A tryptophan on a helix of the target, a JAB domain-containing protein from Cohnella, marked the binding site. It shared that helix with a proline, an isoleucine and two phenylalanines, and a neighboring loop supplied a second tryptophan.

Target sequence: MKATINVGLENELVHTVRSRLPFESCGVIMGTVTGEVIEASGFRLIRNAAGRPATQFSFHPEDWIEIFFEAQKNQREIVGLFHSHPSGTIVPSESDLAGFVPWKTYWIVGLTEAGHEIGVYAQEPEARWSRLPLEIVSDGSSRRTAPPASSLADPKSV

Starting minibinder, 82 residues: MADLNLTEEQQRLWQELQVVARAIVKFFKDKVKRLGPAAAKSVKEEFLRFMRKVIERFMRENDVDNPELVEEFEKIAEEFWN

Here is the predicted structure of the unmutated complex.
Amino acid sequence: MKATINVGLENELVHTVRSRLPFESCGVIMGTVTGEVIEASGFRLIRNAAGRPATQFSFHPEDWIEIFFEAQKNQREIVGLFHSHPSGTIVPSESDLAGFVPWKTYWIVGLTEAGHEIGVYAQEPEARWSRLPLEIVSDGSSRRTAPPASSLADPKSV
Amino acid sequence: MADLNLTEEQQRLWQELQVVARAIVKFFKDKVKRLGPAAAKSVKEEFLRFMRKVIERFMRENDVDNPELVEEFEKIAEEFWN
């Protein structure tokens, strides 16, 4: 199983969550599932309702419910959940893992001074998590900019 | 989980809604932690009212009139609270 995101969408996501620093941002990833490929095609922010939003996230219930039913009405699929780490790490904390609900994928956007990193995870049986390859896809104008998925994968435990 | 008379698409949405409910209960439980244990009864009542609105919206959006869905969803909400 792997995930894909267009470079334009990746940049939009990163720009959006960076504009909300020092707070963690959270929300949903819209897209499609075709066989073993999770293709991101959009995202929506959910207000972070955590008591300490610089280091925690919690989905605001009214935003979550509105987005859930809006996606249904518009025949859009929620293929993942995301949150950002102002600390820069893309490794899920124990708190993150305890708070994840069983969704197809979880996306962590780590923000650093120099740039960003995105980790994508799927839940395995027995509440384990495996890192998925993430392919960043050009808008169709270049074929040499997408990094190999295997070179970005965490080869060890998360 | 008896016969709920849902289409395959509605069944998928029903399963996803239960996942959404897990996140919602966490929000309300965190509210109890902030307000203290004396608020637990009133916050639980607030949570259950919110969850009732959610299942009513699910039925409205899907043209489903099935009281067994309401009973099942409220049971799930109680289980998540505990």

All structures and effects on binding here were a prediction model's estimates, presumably sensible but never measured.

In the starting design, which was the first reference, binder helix 1 lay across target P61, W64, I65, F68 and the V101–W103 loop. Helix 2 covered target I65 and F69 and formed a salt bridge with target E66. Each variant was made from the reference, the best binder so far, and compared with it.

F50Y+R57G+F58L+E61T was strongly disfavored by the calculation. The model could not place this binder reliably, leaving no new contacts to inspect. Binder R57, F58 and E61 had all rested against target F69, so shortening them together plausibly undermined helix 2's hold.

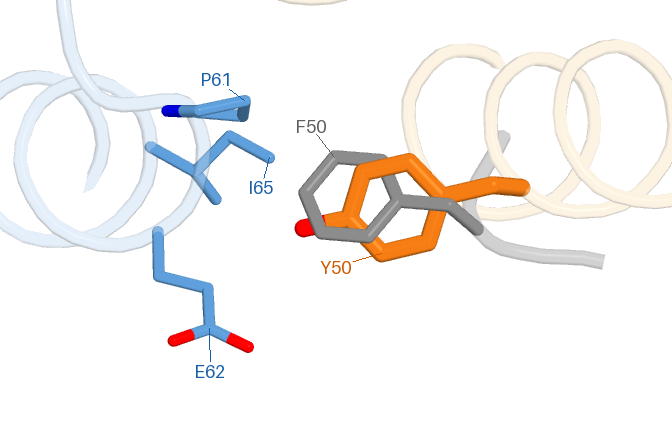
F50Y beside target P61, E62 and I65, with the old side chain gray, the new one orange and target residues blue. Throughout, dashed lines are the polar contacts of just the one model drawn; the description keeps to bonds found in a majority of the models.

E16I+I24F+F50Y was much less likely to bind, by the model. Binder I16 and F24 kept their predecessors' partners, but Y50 lost target P61 and I65, retaining only E62. Extra bulk and a hydroxyl may have fitted poorly on the nonpolar patch that binder positions 24 and 50 shared.

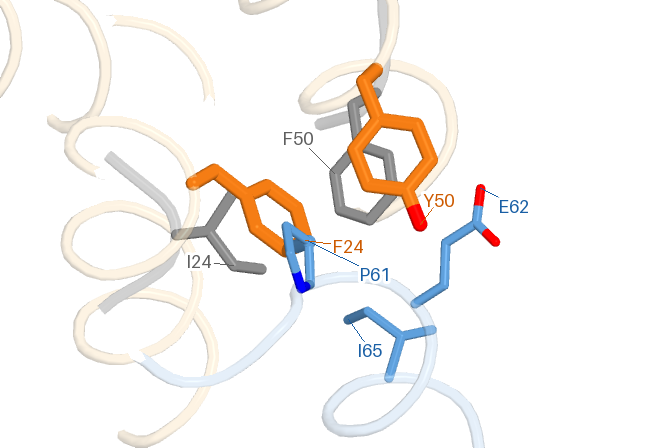
I24F and F50Y with target P61, E62 and I65.

R22H+F27L+F58Y+E61S underperformed badly in silico. Binder L27 no longer reached target A49, and S61 only grazed target F69, although Y58 still lay against that ring. Thinner coverage at both ends of the site could have contributed, but no mutation could be singled out.

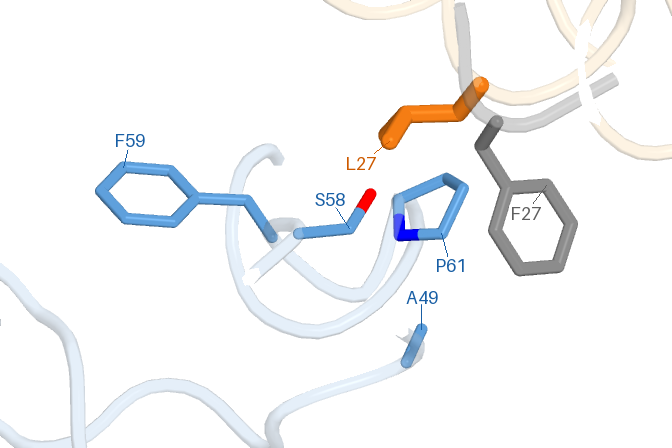
F27L near target A49, S58, F59 and P61.

For E16D+F58N+E61Y, the predicted effect was strongly negative. Binder Y61 gained hydrogen bonds to the backbone of target Q72 and K73, while binder N62 lost its bond to Q72 and V20 lost target W103. Binder N58 still met target F69, but a small amide was probably a poor substitute for a phenyl ring.

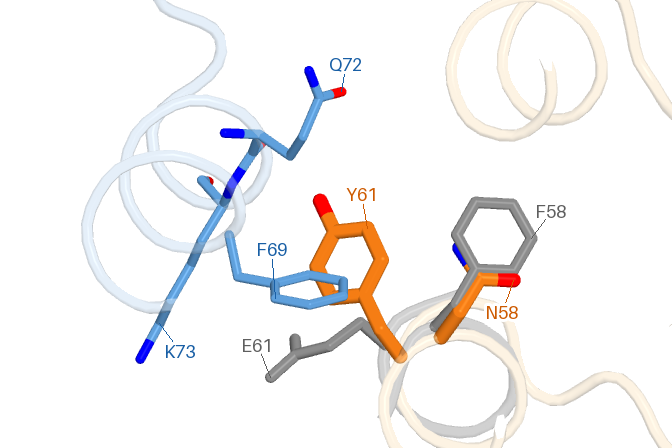
E61Y and F58N with target F69, Q72 and K73.

A23P+I24Y+F50Y+N62K was computed to be highly unfavorable. The binder shifted: its Y24 lost target I65, Y50 had no stable partner, and L13 and L17 came away from target Q72 and F68. Binder P23 met target F59 and W64, but proline may have distorted helix 1, and the tyrosines may have been hard to accommodate.

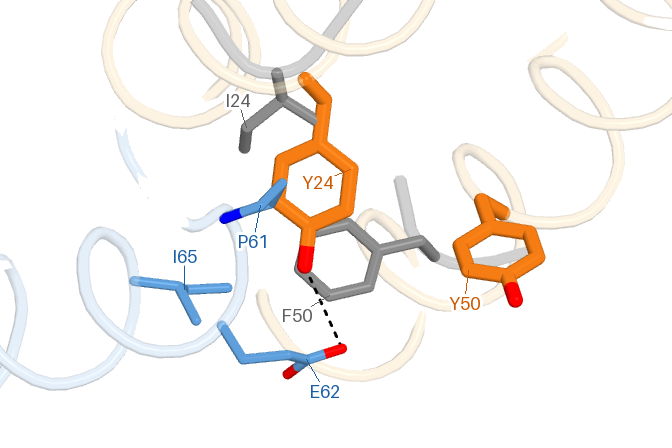
I24Y and F50Y beside target P61, E62 and I65.

L13N+V19M+R57K+N62Q left predicted binding essentially unchanged. Binder M19 held target P102 and W103 but not V101, and K57 stayed on target F69 without the salt bridge to E66. That bridge seemed dispensable, though a new one between binder E16 and target K104 may have compensated.

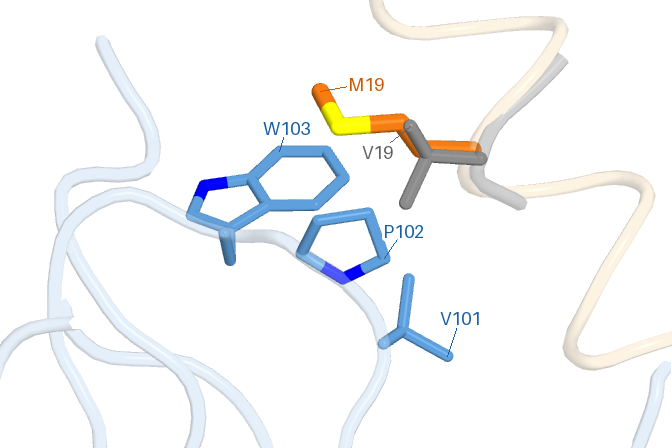
V19M against target V101, P102 and W103.

L13V+A23S+F47Y outperformed the reference in silico and replaced it. Where binder A23 had only brushed target W64, S23 formed a hydrogen bond, presumably giving the tryptophan a polar partner with little added bulk. Binder V13 added target F68 to its Q72 contact, and L17 gained target F69. Binder Y47 made no lasting contact, though the three contributions were not separated.

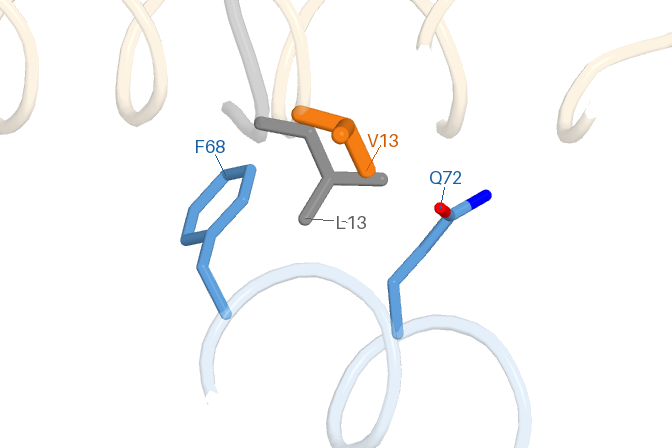
L13V with target F68 and Q72.

The calculation was indifferent to E45R+N62F+E71K. Binder F62 traded a hydrogen bond with target Q72 for packing against F69 and Q72, perhaps an even exchange. Both charge reversals lay outside the interface, on binder helices 2 and 3.

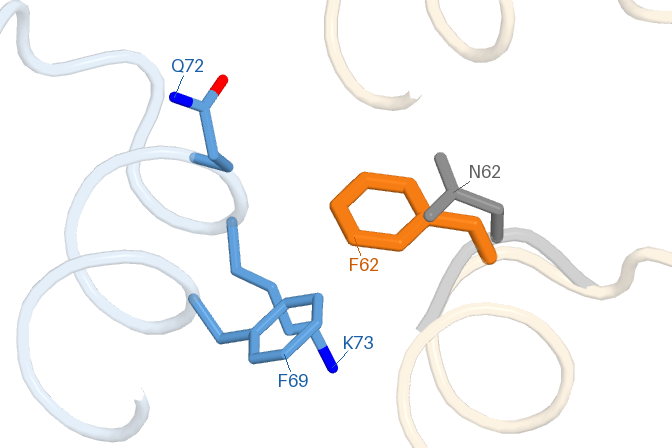
N62F near target F69, Q72 and K73.

K26E+F28Y+F50L was about as likely to bind as the reference, by the model. Binder E26 lost target G99, and L50 kept only target I65. Binder Y28 settled against target P61, possibly covering for the missing phenylalanine.

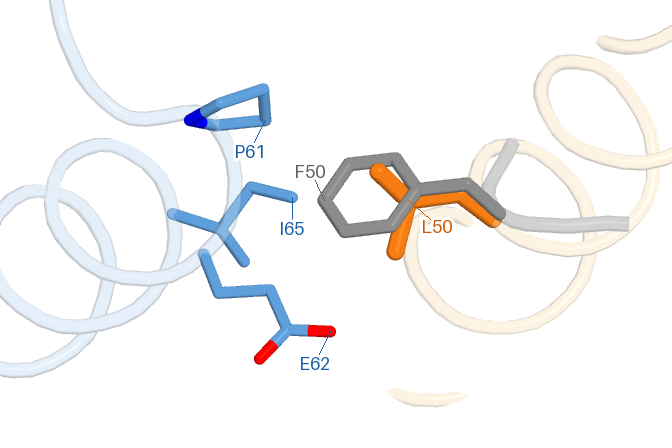
F50L beside target P61, E62 and I65.

The calculation heavily disfavored L17S+I24E+R57L+N62G. In a shifted pose, binder S17 left target F68 and F69 for W64, and E24 left target P61 and I65 to hydrogen-bond with S58 and the F59 backbone. Binder L57 moved onto target P61, E62 and I65, and S23 lost its hydrogen bond. Making two hydrophobic positions polar probably unseated helix 1.

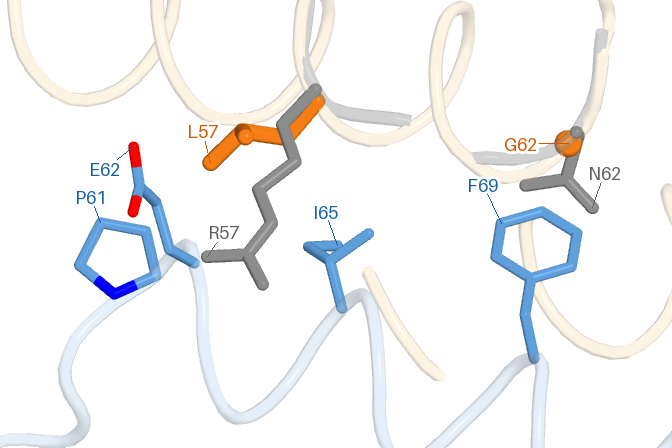
R57L and N62G with target P61, E62, I65 and F69, the old binder laid onto the new pose.

L17V+K26Y+R57K was computed to be neutral. Binder V17 still reached target F68 and F69, suggesting that a smaller hydrophobic residue sufficed, and Y26 stayed on target G99. Binder K57 again kept target F69 while giving up the salt bridge.

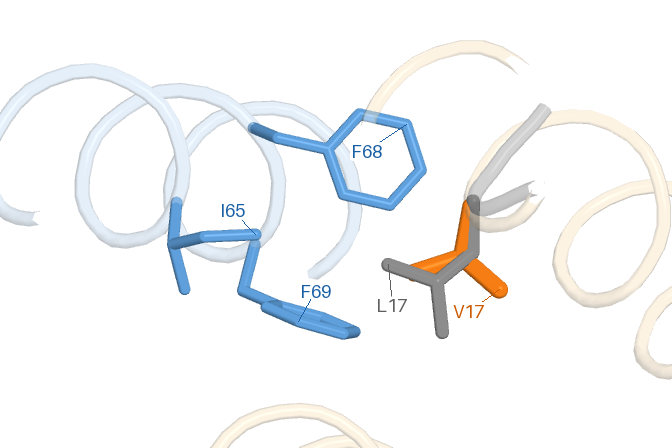
L17V with target I65, F68 and F69.

V19A+F27Y+F50M roughly matched the reference in silico. Binder A19 lost target P102 but kept V101 and W103, while Y27 preserved the contacts with target A49 and P61. Binder M50 covered target P61 and I65, so an aromatic ring appeared unnecessary there.

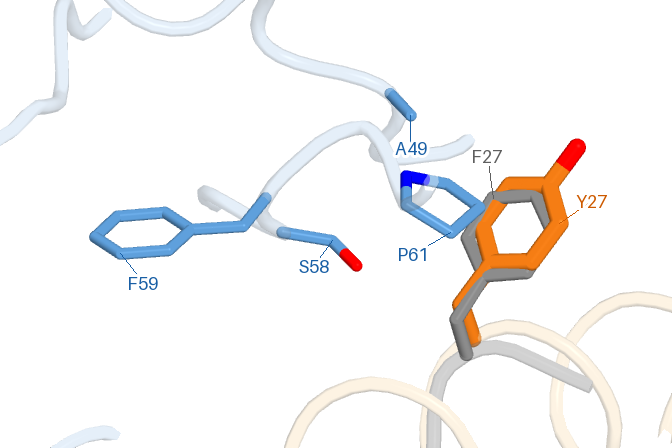
F27Y near target A49, S58, F59 and P61.

V13F+E16A+R22Q had no appreciable predicted effect. Binder F13 extended to target F69, A16 still touched target F68, and Q22 merely skimmed the target loop. Any benefit from the larger ring was apparently small or offset.

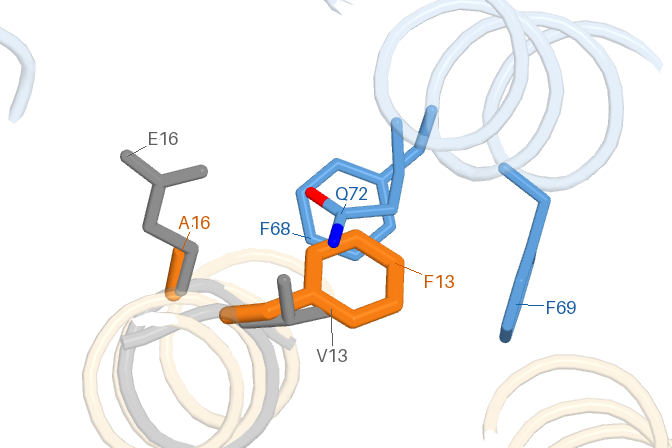
V13F and E16A with target F68, F69 and Q72.

R12K+V19L+F27N+V54A was favored by the calculation and became the reference. Binder N27 gave up target A49 but kept P61 and hydrogen-bonded to target S58 and the F59 backbone, an amide plausibly suiting this loop's polar groups. Binder K12 gained a salt bridge with target E77, L19 retained the loop contacts, and I24 gained target W64, while A54 largely withdrew from target I65. The new polar contacts offered a likely explanation, though none was tested alone.

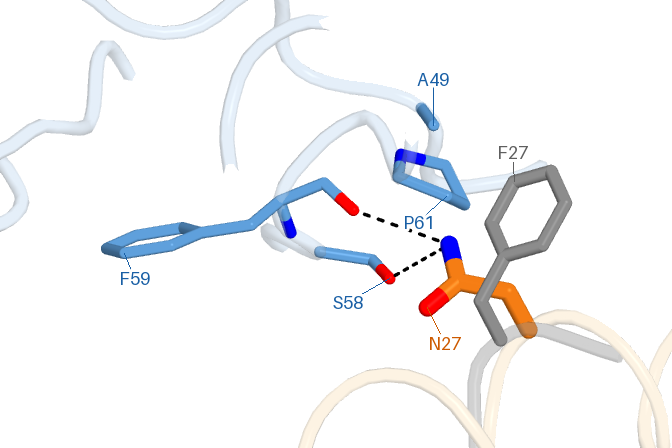
F27N near target A49, S58, F59 and P61.

With E16S+L17P+L19N+R22Q, binding became far less likely, by the model, and no dependable pose emerged. The replaced residues had covered target F68, F69 and V101–W103. A proline within helix 1 and a polar residue facing the hydrophobic loop were the likeliest culprits.

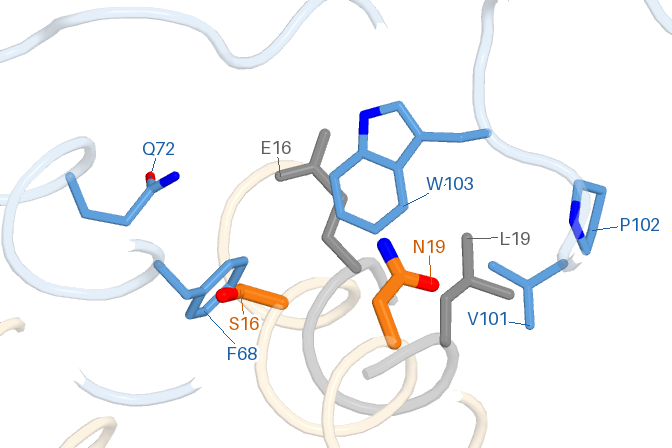
L19N and E16S with target F68, Q72, V101, P102 and W103, the variant laid onto the earlier design's pose.

K12E+E16P+A54P+E61W came out level with the reference in silico. Binder E12 lost the bridge to target E77, but P54 met target I65 and W61 lay against target F69 and K73, perhaps in compensation. Binder P16 kept target F68 and W103. The contacts did not explain why two helical prolines were tolerated.

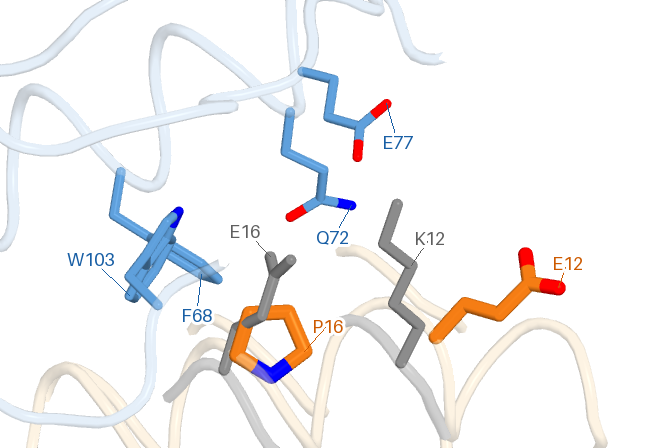
E16P and K12E with target F68, Q72, E77 and W103.

The best design therefore combined L13V+A23S+F47Y with R12K+V19L+F27N+V54A. It outperformed the start in silico, with a confidently predicted interface.

Final sequence: MADLNLTEEQQKVWQELQLVARSIVKNFKDKVKRLGPAAAKSVKEEYLRFMRKAIERFMRENDVDNPELVEEFEKIAEEFWN

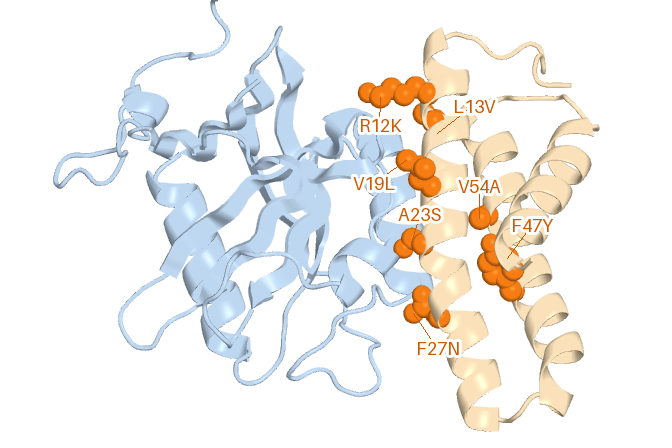
The final complex, target pale blue and binder pale orange, with side chains that differ from the start as orange spheres.

Overall, the predictions favored a hydrophobic binder face with polar partners at specific spots. On helix 1, that meant leucine or valine at 17 against target F68 and F69, a nonpolar residue at 19 on the target's W103 loop, V20 (never varied) among the target aromatics, and I24 on target P61, W64 and I65. On helix 2, it meant F58 on target F69, arginine or lysine at 57, and phenylalanine, leucine or methionine at 50 over target I65. The favored polar residues, each introduced alongside other mutations, were binder S23 for target W64, N27 for target S58 and the F59 backbone, and, less critically, K12 for target E77.

Binder positions 13, 16, 61 and 62 accepted varied side chains. The predictions argued against tyrosine at 50, aromatic or acidic residues at 24, serine or proline at 17, and replacing F58, although each of these was seen only in combination with other mutations.